# Shaping a minibinder against a Helicobacter methyltransferase

The target is a Helicobacter methyltransferase of anthrose biosynthesis, possibly a single domain of it, and the binder is a 65-residue helical minibinder. All structures and binding changes described here are a computational model's predictions rather than observations.

Target sequence: MQKIKNLDIIDVGGFVGDSALIFQHFTDKNIYSFEATNRSYNLMLESIRLNHAQRIVPIKKALGSEHTTMTINIYGSASSLINDVGNDKEEVEIITLDSYVNEHQLKIGLIKVDIEGFEMEFLKGAKETICQQKPAMILSIYHQASDFFDIKPLLESWNLNYTFRVYKPIDDNISLETTLMCEVL

Starting design: MSEEWVKAAGKDFKKVLKKNKSNFTDEQYNELMESAEAAEKGNATKLVLLVYNIIWWDFGWFPYV

A model of the two together, with the target as the first chain:
């Protein structure tokens, strides 16, 4: 974590800001937390206020492969950008991480991604940043069946010398939750 | 996980496993497909087992911290 101390952190799928609050301990710089849904974003703002978390920068946008607007379904906490079912819907703005990093001249030490099935699209829009800066990454790989097979090989195809580890909680037999931890040592 | 979500995941895994058959031996592939078929019928335990076996056999890691 020493190499992250003077670098920013990107929190993709910030939810209510819970991960971003933890990430404050990893860096003296900012945590840029992207949450596209109204309810979760507003809860994140409240979390920031209650905790006086001045270094968490909340951003009401999704990170994907292009600049566009997309309609998503709202099912309690199970929002998805890929499988559009149900009647409660929101429009969300999508940008690329590469455009955001270039616009704000960010230096990134860590990226956490947990965006309920949009992980591959995120990676496609973050390729320049990842190739140039080689941040440590924490990626959910279980929201799509294809994520188990496509995410690691995509990153490997970029030839960046990332080391990969898999984390899956072993005492939760009813959860698919699986995380790919990526770093250049 | 709801039963409906488990069934949908099982169906998705069947399709994805067929595309990635070459990642596995025939015996591994058959075991994974049996687990996906059980998940398609609502068996959540088989869905979790399927994921552990993918991690073990395709990533080459035992799935624990």
């Amino acid at each position: 974590m020493q190499k992250i101390k003077n670098l920013d952190i990107i929190d993709v799928g910030g939810f209510v800001g819970d991960s971003a609050l933890i990430f404050q301990h990893f860096t003296d710089k900012n945590i840029y937390s992207f949450e596209a849904t109204n309810r979760s974003y507003n809860l994140m703002l409240e979390s920031i206020r209650l905790n006086h978390a001045q270094r968490i920068v909340p951003i009401k946008k999704a990170l994907g492969s292009e600049h566009t607007t997309m309609t998503i379904n709202i099912y309690g906490s199970a929002s998805s950008l890929i499988n559009d079912v149900g009647n409660d819907k929101e429009e969300v703005e999508i940008i690329t991480l590469d455009s955001y990093v270039n616009e704000h001249q960010l230096k990134i030490g860590l990226i956490k991604v947990d965006i309920e099935g949009f992980e591959m699209e995120f990676l496609k829009g973050a390729k320049e940043t990842i190739c140039q800066q080689k941040p440590a990454m924490i990626l959910s790989i279980y929201h799509q069946a294809s994520d188990f097979f496509d995410i690691k090989p995509l990153l490997e195809s970029w030839n960046l010398n990332y080391t990969f580890r898999v984390y899956k909680p072993i005492d939760d037999n009813i959860s698919l939750e699986t995380t790919l931890m990526c770093e250049v040592l | 996980m709801s039963e409906e979500w488990v069934k949908a995941a099982g169906k998705d895994f069947k399709k994805v496993l067929k595309k990635n058959k070459s990642n596995f031996t025939d015996e591994q592939y058959n075991e994974l497909m049996e687990s996906a078929e059980a998940a398609e019928k609502g068996n959540a335990t088989k869905l979790v087992l399927l994921v552990y076996n993918i991690i073990w056999w395709d990533f080459g890691w035992f799935p624990y911290v």

The starting design meets the target mainly through helices 1 and 3. On helix 1, D12, F13, V16 and N20 lie along a helical patch of the target formed by A145, S146, F148 and F149. Helix 3 shares that patch and also reaches the target's V166 and K168. The binder's M1, W5, L47 and V48 gather around a target loop bearing I174 and L176.

Each candidate is made from the best design so far, called the baseline, and compared with it. Replacements are always in the binder, and residues numbered above 65 belong to the target.

## 1. Positions 5 and 48

The first candidate combines W to Y at position 5 with V to D at position 48. In the baseline, W5 rests on the target's L176, and V48 on N173 and I174.

The model says the pair weakens the interface. It cannot place this binder reliably, so the new contacts are unknown. A charged aspartate beside nonpolar I174 is a plausible cost, although the two replacements are not separated here.

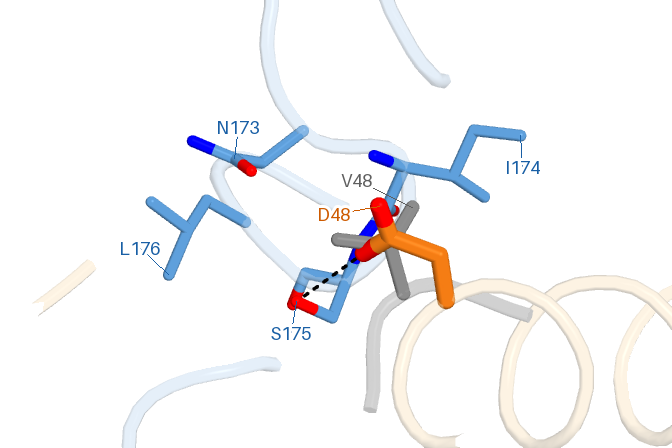
V to D at position 48 near target N173, I174, S175 and L176, with the old side chain gray, the new one orange and target residues blue. Each close-up shows one of several predicted models, with close polar atoms joined by dashes; the text follows the consensus of the predictions, so the two can differ.

## 2. Positions 17 and 47

Here L to V at position 17 accompanies L to V at position 47. L17, on helix 1, only grazes the target's F149, while L47, on helix 3, sits against L176.

By the model's reckoning, this variant is a far weaker binder than the baseline. No dependable arrangement emerges. Valine is shorter than leucine and less suited to helices, so either replacement might loosen the interface or the binder's own fold.

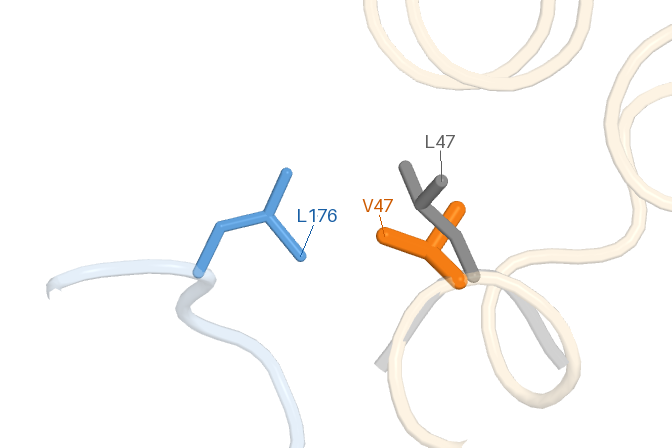
L to V at position 47 beside target L176, with the variant laid onto the baseline's pose.

## 3. Position 12

The replacement is D to H at position 12, where the helix 1 aspartate lies against the target's A145.

Following this change, the target is expected to be bound far less well than by the baseline. The histidine's contacts are uncertain. Aspartate is small and readily accepts hydrogen bonds from backbone amides, and a bulkier, mostly neutral ring may fit this spot poorly.

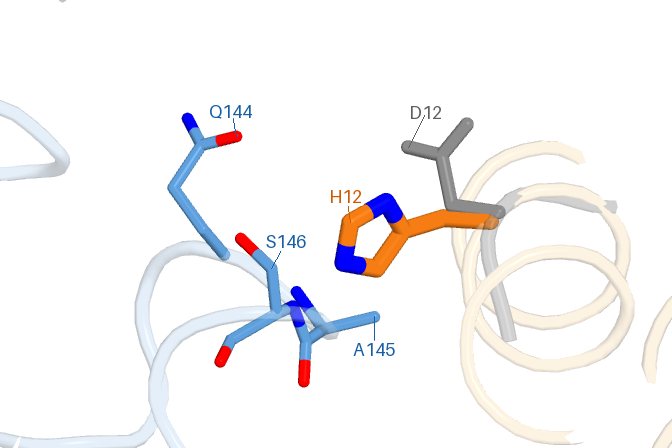
D to H at position 12 near target Q144, A145 and S146, with the variant overlaid on the baseline's pose.

## 4. Position 59

This candidate changes F to D at position 59. From helix 3, the phenylalanine nestles among the target's I141, F148, K152 and V166.

Following the replacement, the complex is predicted to be less stable. Its geometry is unresolved, but the likely cost is trading a ring that fills a largely nonpolar pocket for a short, charged group. Nearby K152 apparently does not compensate.

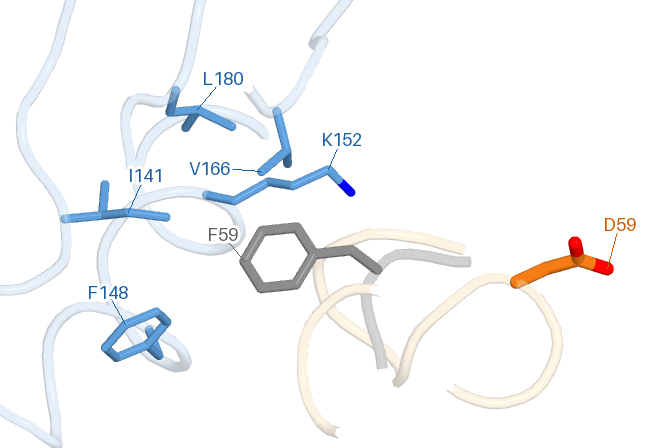
F to D at position 59 among target I141, F148, K152, V166 and L180, with the variant superimposed on the baseline's pose.

## 5. Positions 48 and 55

Helix 3 receives V to I at position 48 and I to M at position 55. V48 touches the target's N173 and I174, and I55 touches V166 and K168.

The model says these replacements weaken the interface, and it offers no trustworthy placement. Both keep their sites nonpolar, which suggests that shape matters too. Either the extra bulk at 48 or the longer, more flexible chain at 55 could be responsible.

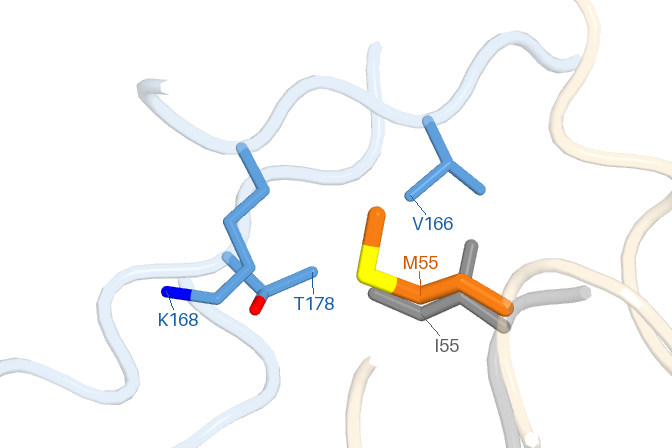
I to M at position 55 near target V166, K168 and T178.

## 6. Position 16

Next comes V to Q at position 16. This helix 1 valine lies over the target's A145, S146 and F149.

By the model's reckoning, the variant is about as good a binder as the baseline, which stays in place. Q16 meets the same target residues, while the binder's F59 loses its contact with F148. Glutamine's flexible stem can probably stand in for valine while its amide stays near water.

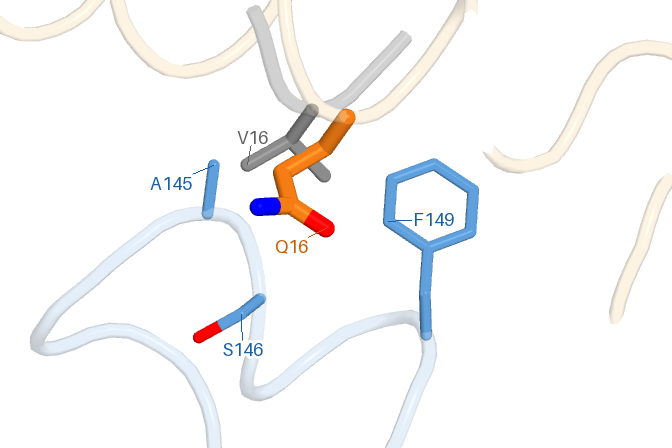
V to Q at position 16 beside target A145, S146 and F149.

## 7. Position 64

The replacement is Y to I at position 64, in the binder's C-terminal loop, where tyrosine leans on the target's I170.

The target is expected to be bound about as well as before, and the baseline is kept. I64 leaves I170 and only brushes the target's V166 and Y167, so the tyrosine's contact seems to contribute little.

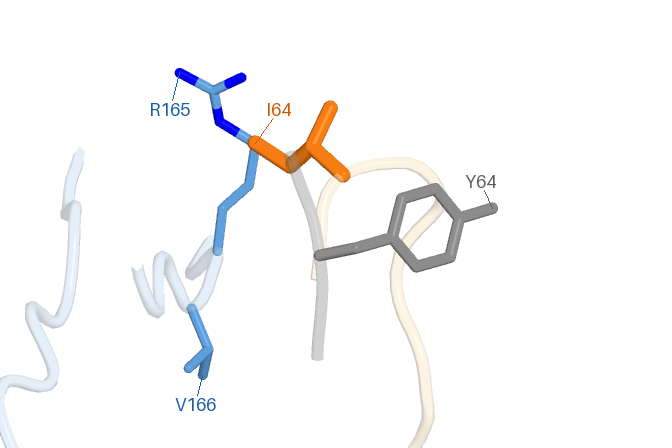
Y to I at position 64 near target R165 and V166, with the old binder laid onto the new pose.

## 8. Position 55

This candidate carries I to F at position 55, whose isoleucine fits against the target's V166 and K168.

Following the replacement, the modelled complex is far less stable. The ring's contacts cannot be assigned with confidence. A broad, rigid phenyl group may be too large for the space and hold helix 3 away from the target.

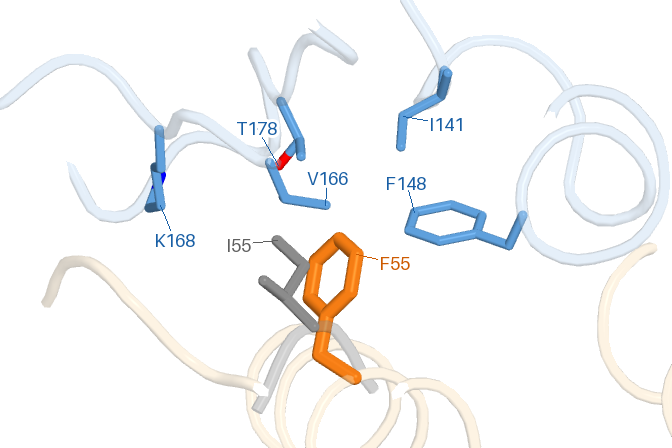
I to F at position 55 among target I141, F148, V166, K168 and T178.

## 9. Position 20

Here the change is N to L at position 20, where the helix 1 asparagine meets the target's F149.

The model says leucine greatly weakens the interface, and it settles on no clear binding mode. The contacts do not explain this, since leucine usually suits an aromatic neighbour. Asparagine's size or polarity may help the binder keep its local shape.

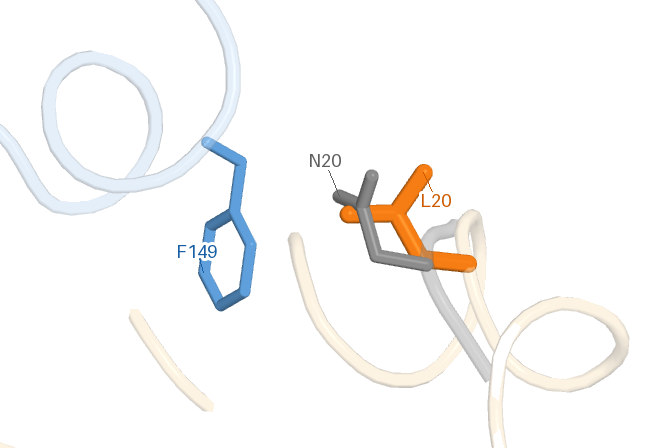
N to L at position 20 beside target F149.

## 10. Position 16

The replacement is V to F at position 16, the site facing the target's A145, S146 and F149.

By the model's reckoning, this variant binds far more weakly than the baseline. Its placement is doubtful. Since glutamine is tolerated here, the likely problem is rigid bulk: a slender chain can bend away from the target helix more easily than a ring can.

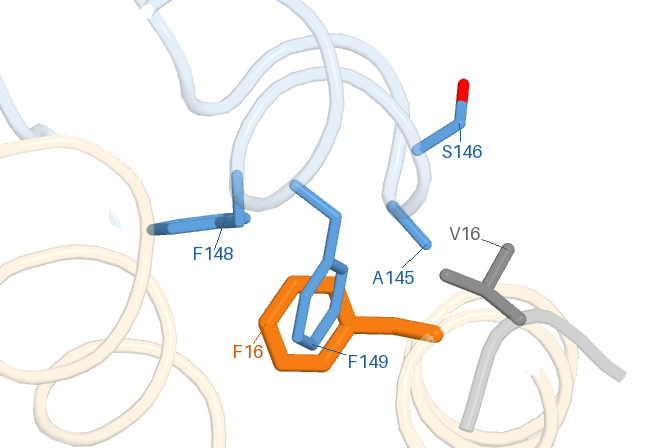
V to F at position 16 near target A145, S146, F148 and F149, with the variant laid onto the baseline's pose.

## 11. Position 55

This candidate changes I to Y at position 55, replacing the isoleucine that touches the target's V166 and K168.

Following the change, the target is predicted to be bound far less well than by the baseline. There is no reliable structure to inspect, but tyrosine and phenylalanine fare alike, which points to their shared ring as the obstacle.

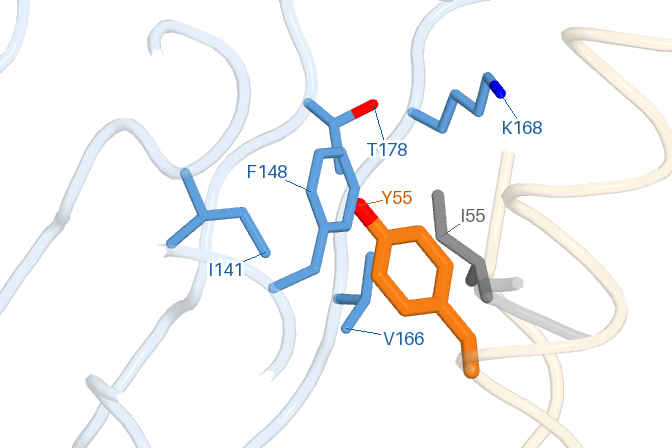
I to Y at position 55 among target I141, F148, V166, K168 and T178.

## 12. Positions 1 and 48

M to W at position 1 joins V to I at position 48. At the binder's N-terminus, M1 lies on the target's I174 and L176, while V48 meets N173 and I174.

With both replacements, the complex is computed to be less stable, and its arrangement is uncertain. Larger side chains may crowd the target loop. I48 also appears in candidate 5, which makes it a suspect, though neither candidate isolates it.

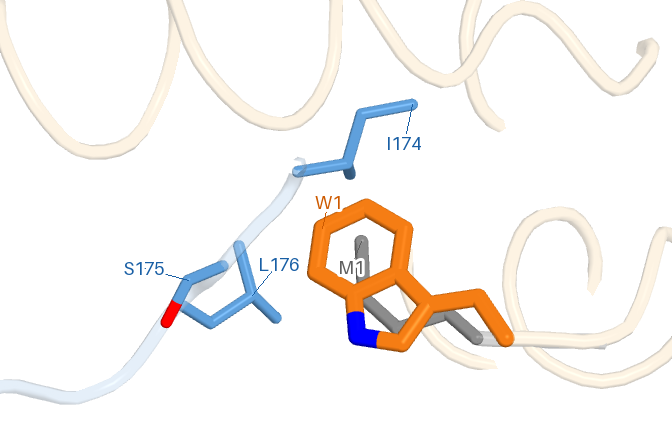
M to W at position 1 near target I174, S175 and L176.

## 13. Positions 13 and 65

This candidate pairs F to I at position 13 with V to P at position 65. F13, on helix 1, presses against the target's A145 and F148, whereas the terminal V65 has no lasting target contact.

The model says the pair sharply weakens the interface, leaving the new contacts undetermined. Losing aromatic packing against F148 seems the likelier cause, but an effect of the proline cannot be excluded.

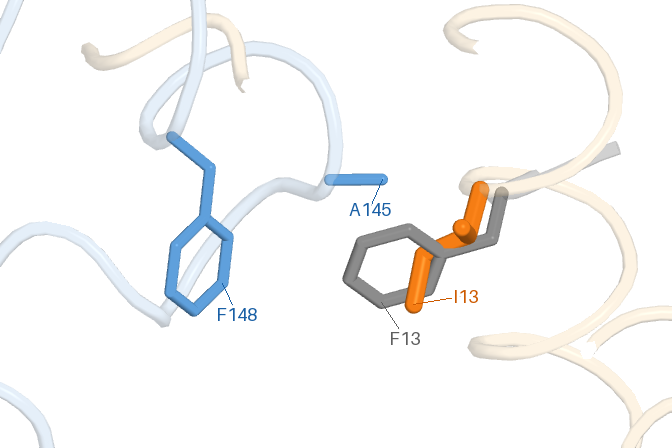
F to I at position 13 beside target A145 and F148, with the variant overlaid on the baseline's pose.

## 14. Position 58

The replacement is D to Y at position 58, where the helix 3 aspartate scarcely reaches the target's F149.

By the model's reckoning, this variant is a far stronger binder, and it becomes the baseline. Y58 now lies against F149. The gain probably comes from covering that aromatic surface with another ring while removing a charge from its edge.

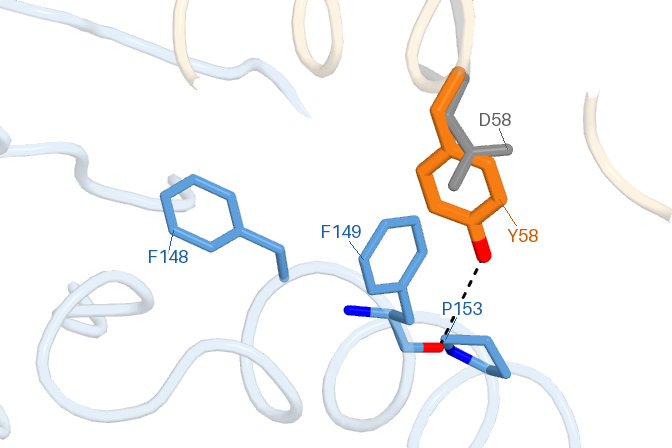
D to Y at position 58 near target F148, F149 and P153.

## 15. Positions 5 and 62

On the baseline carrying Y58, W to Y at position 5 accompanies F to N at position 62. W5 contacts the target's L176 from helix 1, and the loop residue F62 has no consistent partner on the target.

The target is expected to be bound better than by the baseline, so both replacements carry forward. Y5 still contacts L176, and N62 gains no steady contact, so the contacts neither explain the improvement nor assign the credit. The result does suggest that D48 is the more costly change in candidate 1, although the baselines differ.

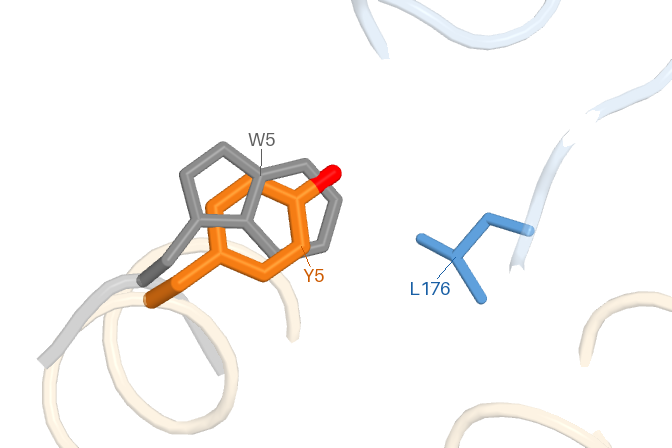
W to Y at position 5 beside target L176.

## 16. Positions 17 and 58

Here L to R at position 17 comes with Y to R at position 58. L17 skims the target's F149, and Y58 rests against it.

Following these replacements, the predicted complex is far less stable, with no well-defined pose. Arginine at 58 gives up the pairing of aromatic rings, and arginine at 17 may disturb the binder's own packing. Either or both could account for the loss.

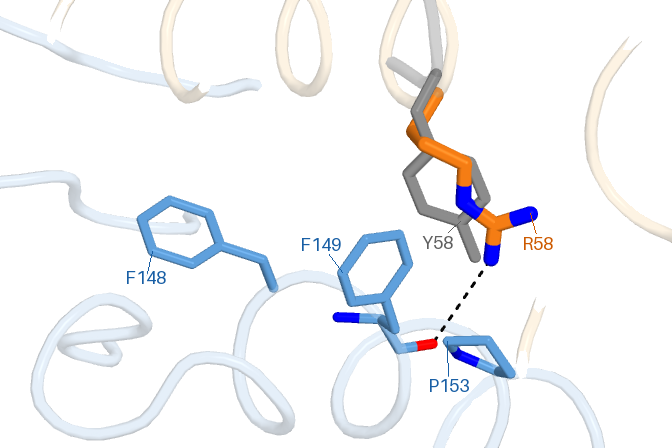
Y to R at position 58 near target F148, F149 and P153.

## 17. Positions 47 and 59

This candidate combines L to M at position 47 with F to D at position 59. L47 touches the target's L176, and F59 sits among I141, F148, K152 and V166.

The model says the pair greatly weakens the interface. M47 still reaches L176, but D59 retains only V166. Together with candidate 4, this points to the vacated pocket, though methionine may add to the loss.

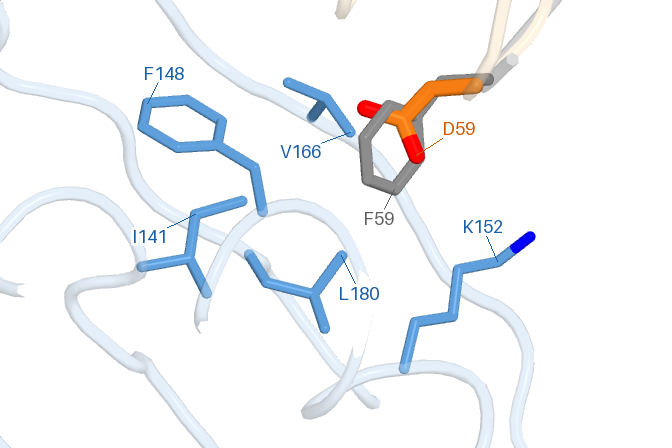
F to D at position 59 among target I141, F148, K152, V166 and L180.

## 18. Position 61

The replacement is W to E at position 61, in the loop after helix 3, where tryptophan makes no persistent target contact.

By the model's reckoning, the variant is a stronger binder than the baseline and takes its place. E61 lies against the target's R165 and V166 and forms a hydrogen bond to the V166 backbone. This probably anchors the loop to the target strand, perhaps helped by the positive charge of R165.

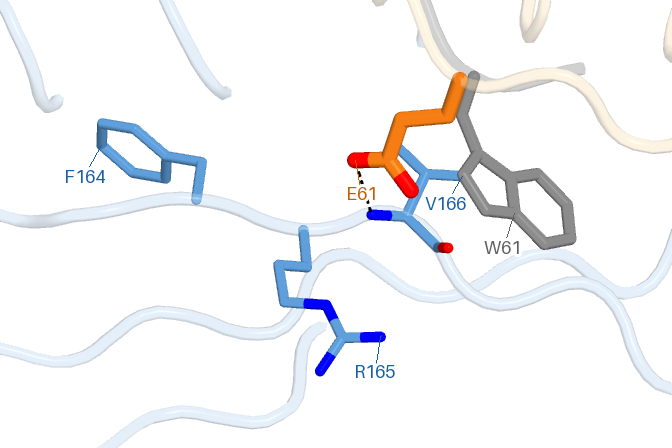
W to E at position 61 near target F164, R165 and V166.

## The best design

Candidate 18 ranks highest overall: MSEEYVKAAGKDFKKVLKKNKSNFTDEQYNELMESAEAAEKGNATKLVLLVYNIIWWYFGENPYV

It differs from the start by W to Y at position 5, D to Y at position 58, W to E at position 61 and F to N at position 62. It is predicted to bind far better than the start, and its interface is modelled with confidence. In that structure, the binder's D12 forms a hydrogen bond to the backbone of the target's A145, which may explain why histidine fares so poorly there.

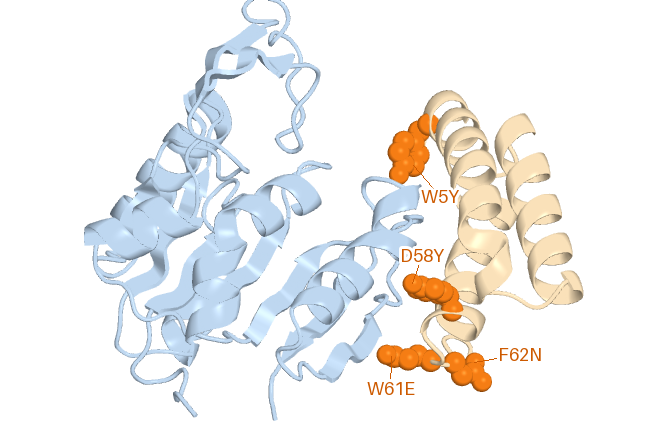
The whole final complex, with the target pale blue, the binder pale orange and the side chains that differ from the start as orange spheres.

## What this target wants from a binder

The predictions favor nonpolar and aromatic cover over the target's F148 and F149. In the binder, that means tyrosine at 58 against F149 and phenylalanine at 59 in the pocket beside F148, supported by F13, V51 and I54. Aspartate is best avoided at both 58 and 59.

Aromatic bulk does not suit every site. The model prefers isoleucine at 55, accepts valine or glutamine at 16, and strongly disfavors the rings tried at either. It also favors well-placed polar groups: aspartate at 12 and glutamate at 61 to meet the target's backbone at A145 and V166, and asparagine over leucine at 20.

Around the target's I174 and L176, the favored set is M1, Y5, L47 and V48. The evidence there comes only from paired replacements, but it cautions against shortening 47, charging or enlarging 48, and enlarging 1.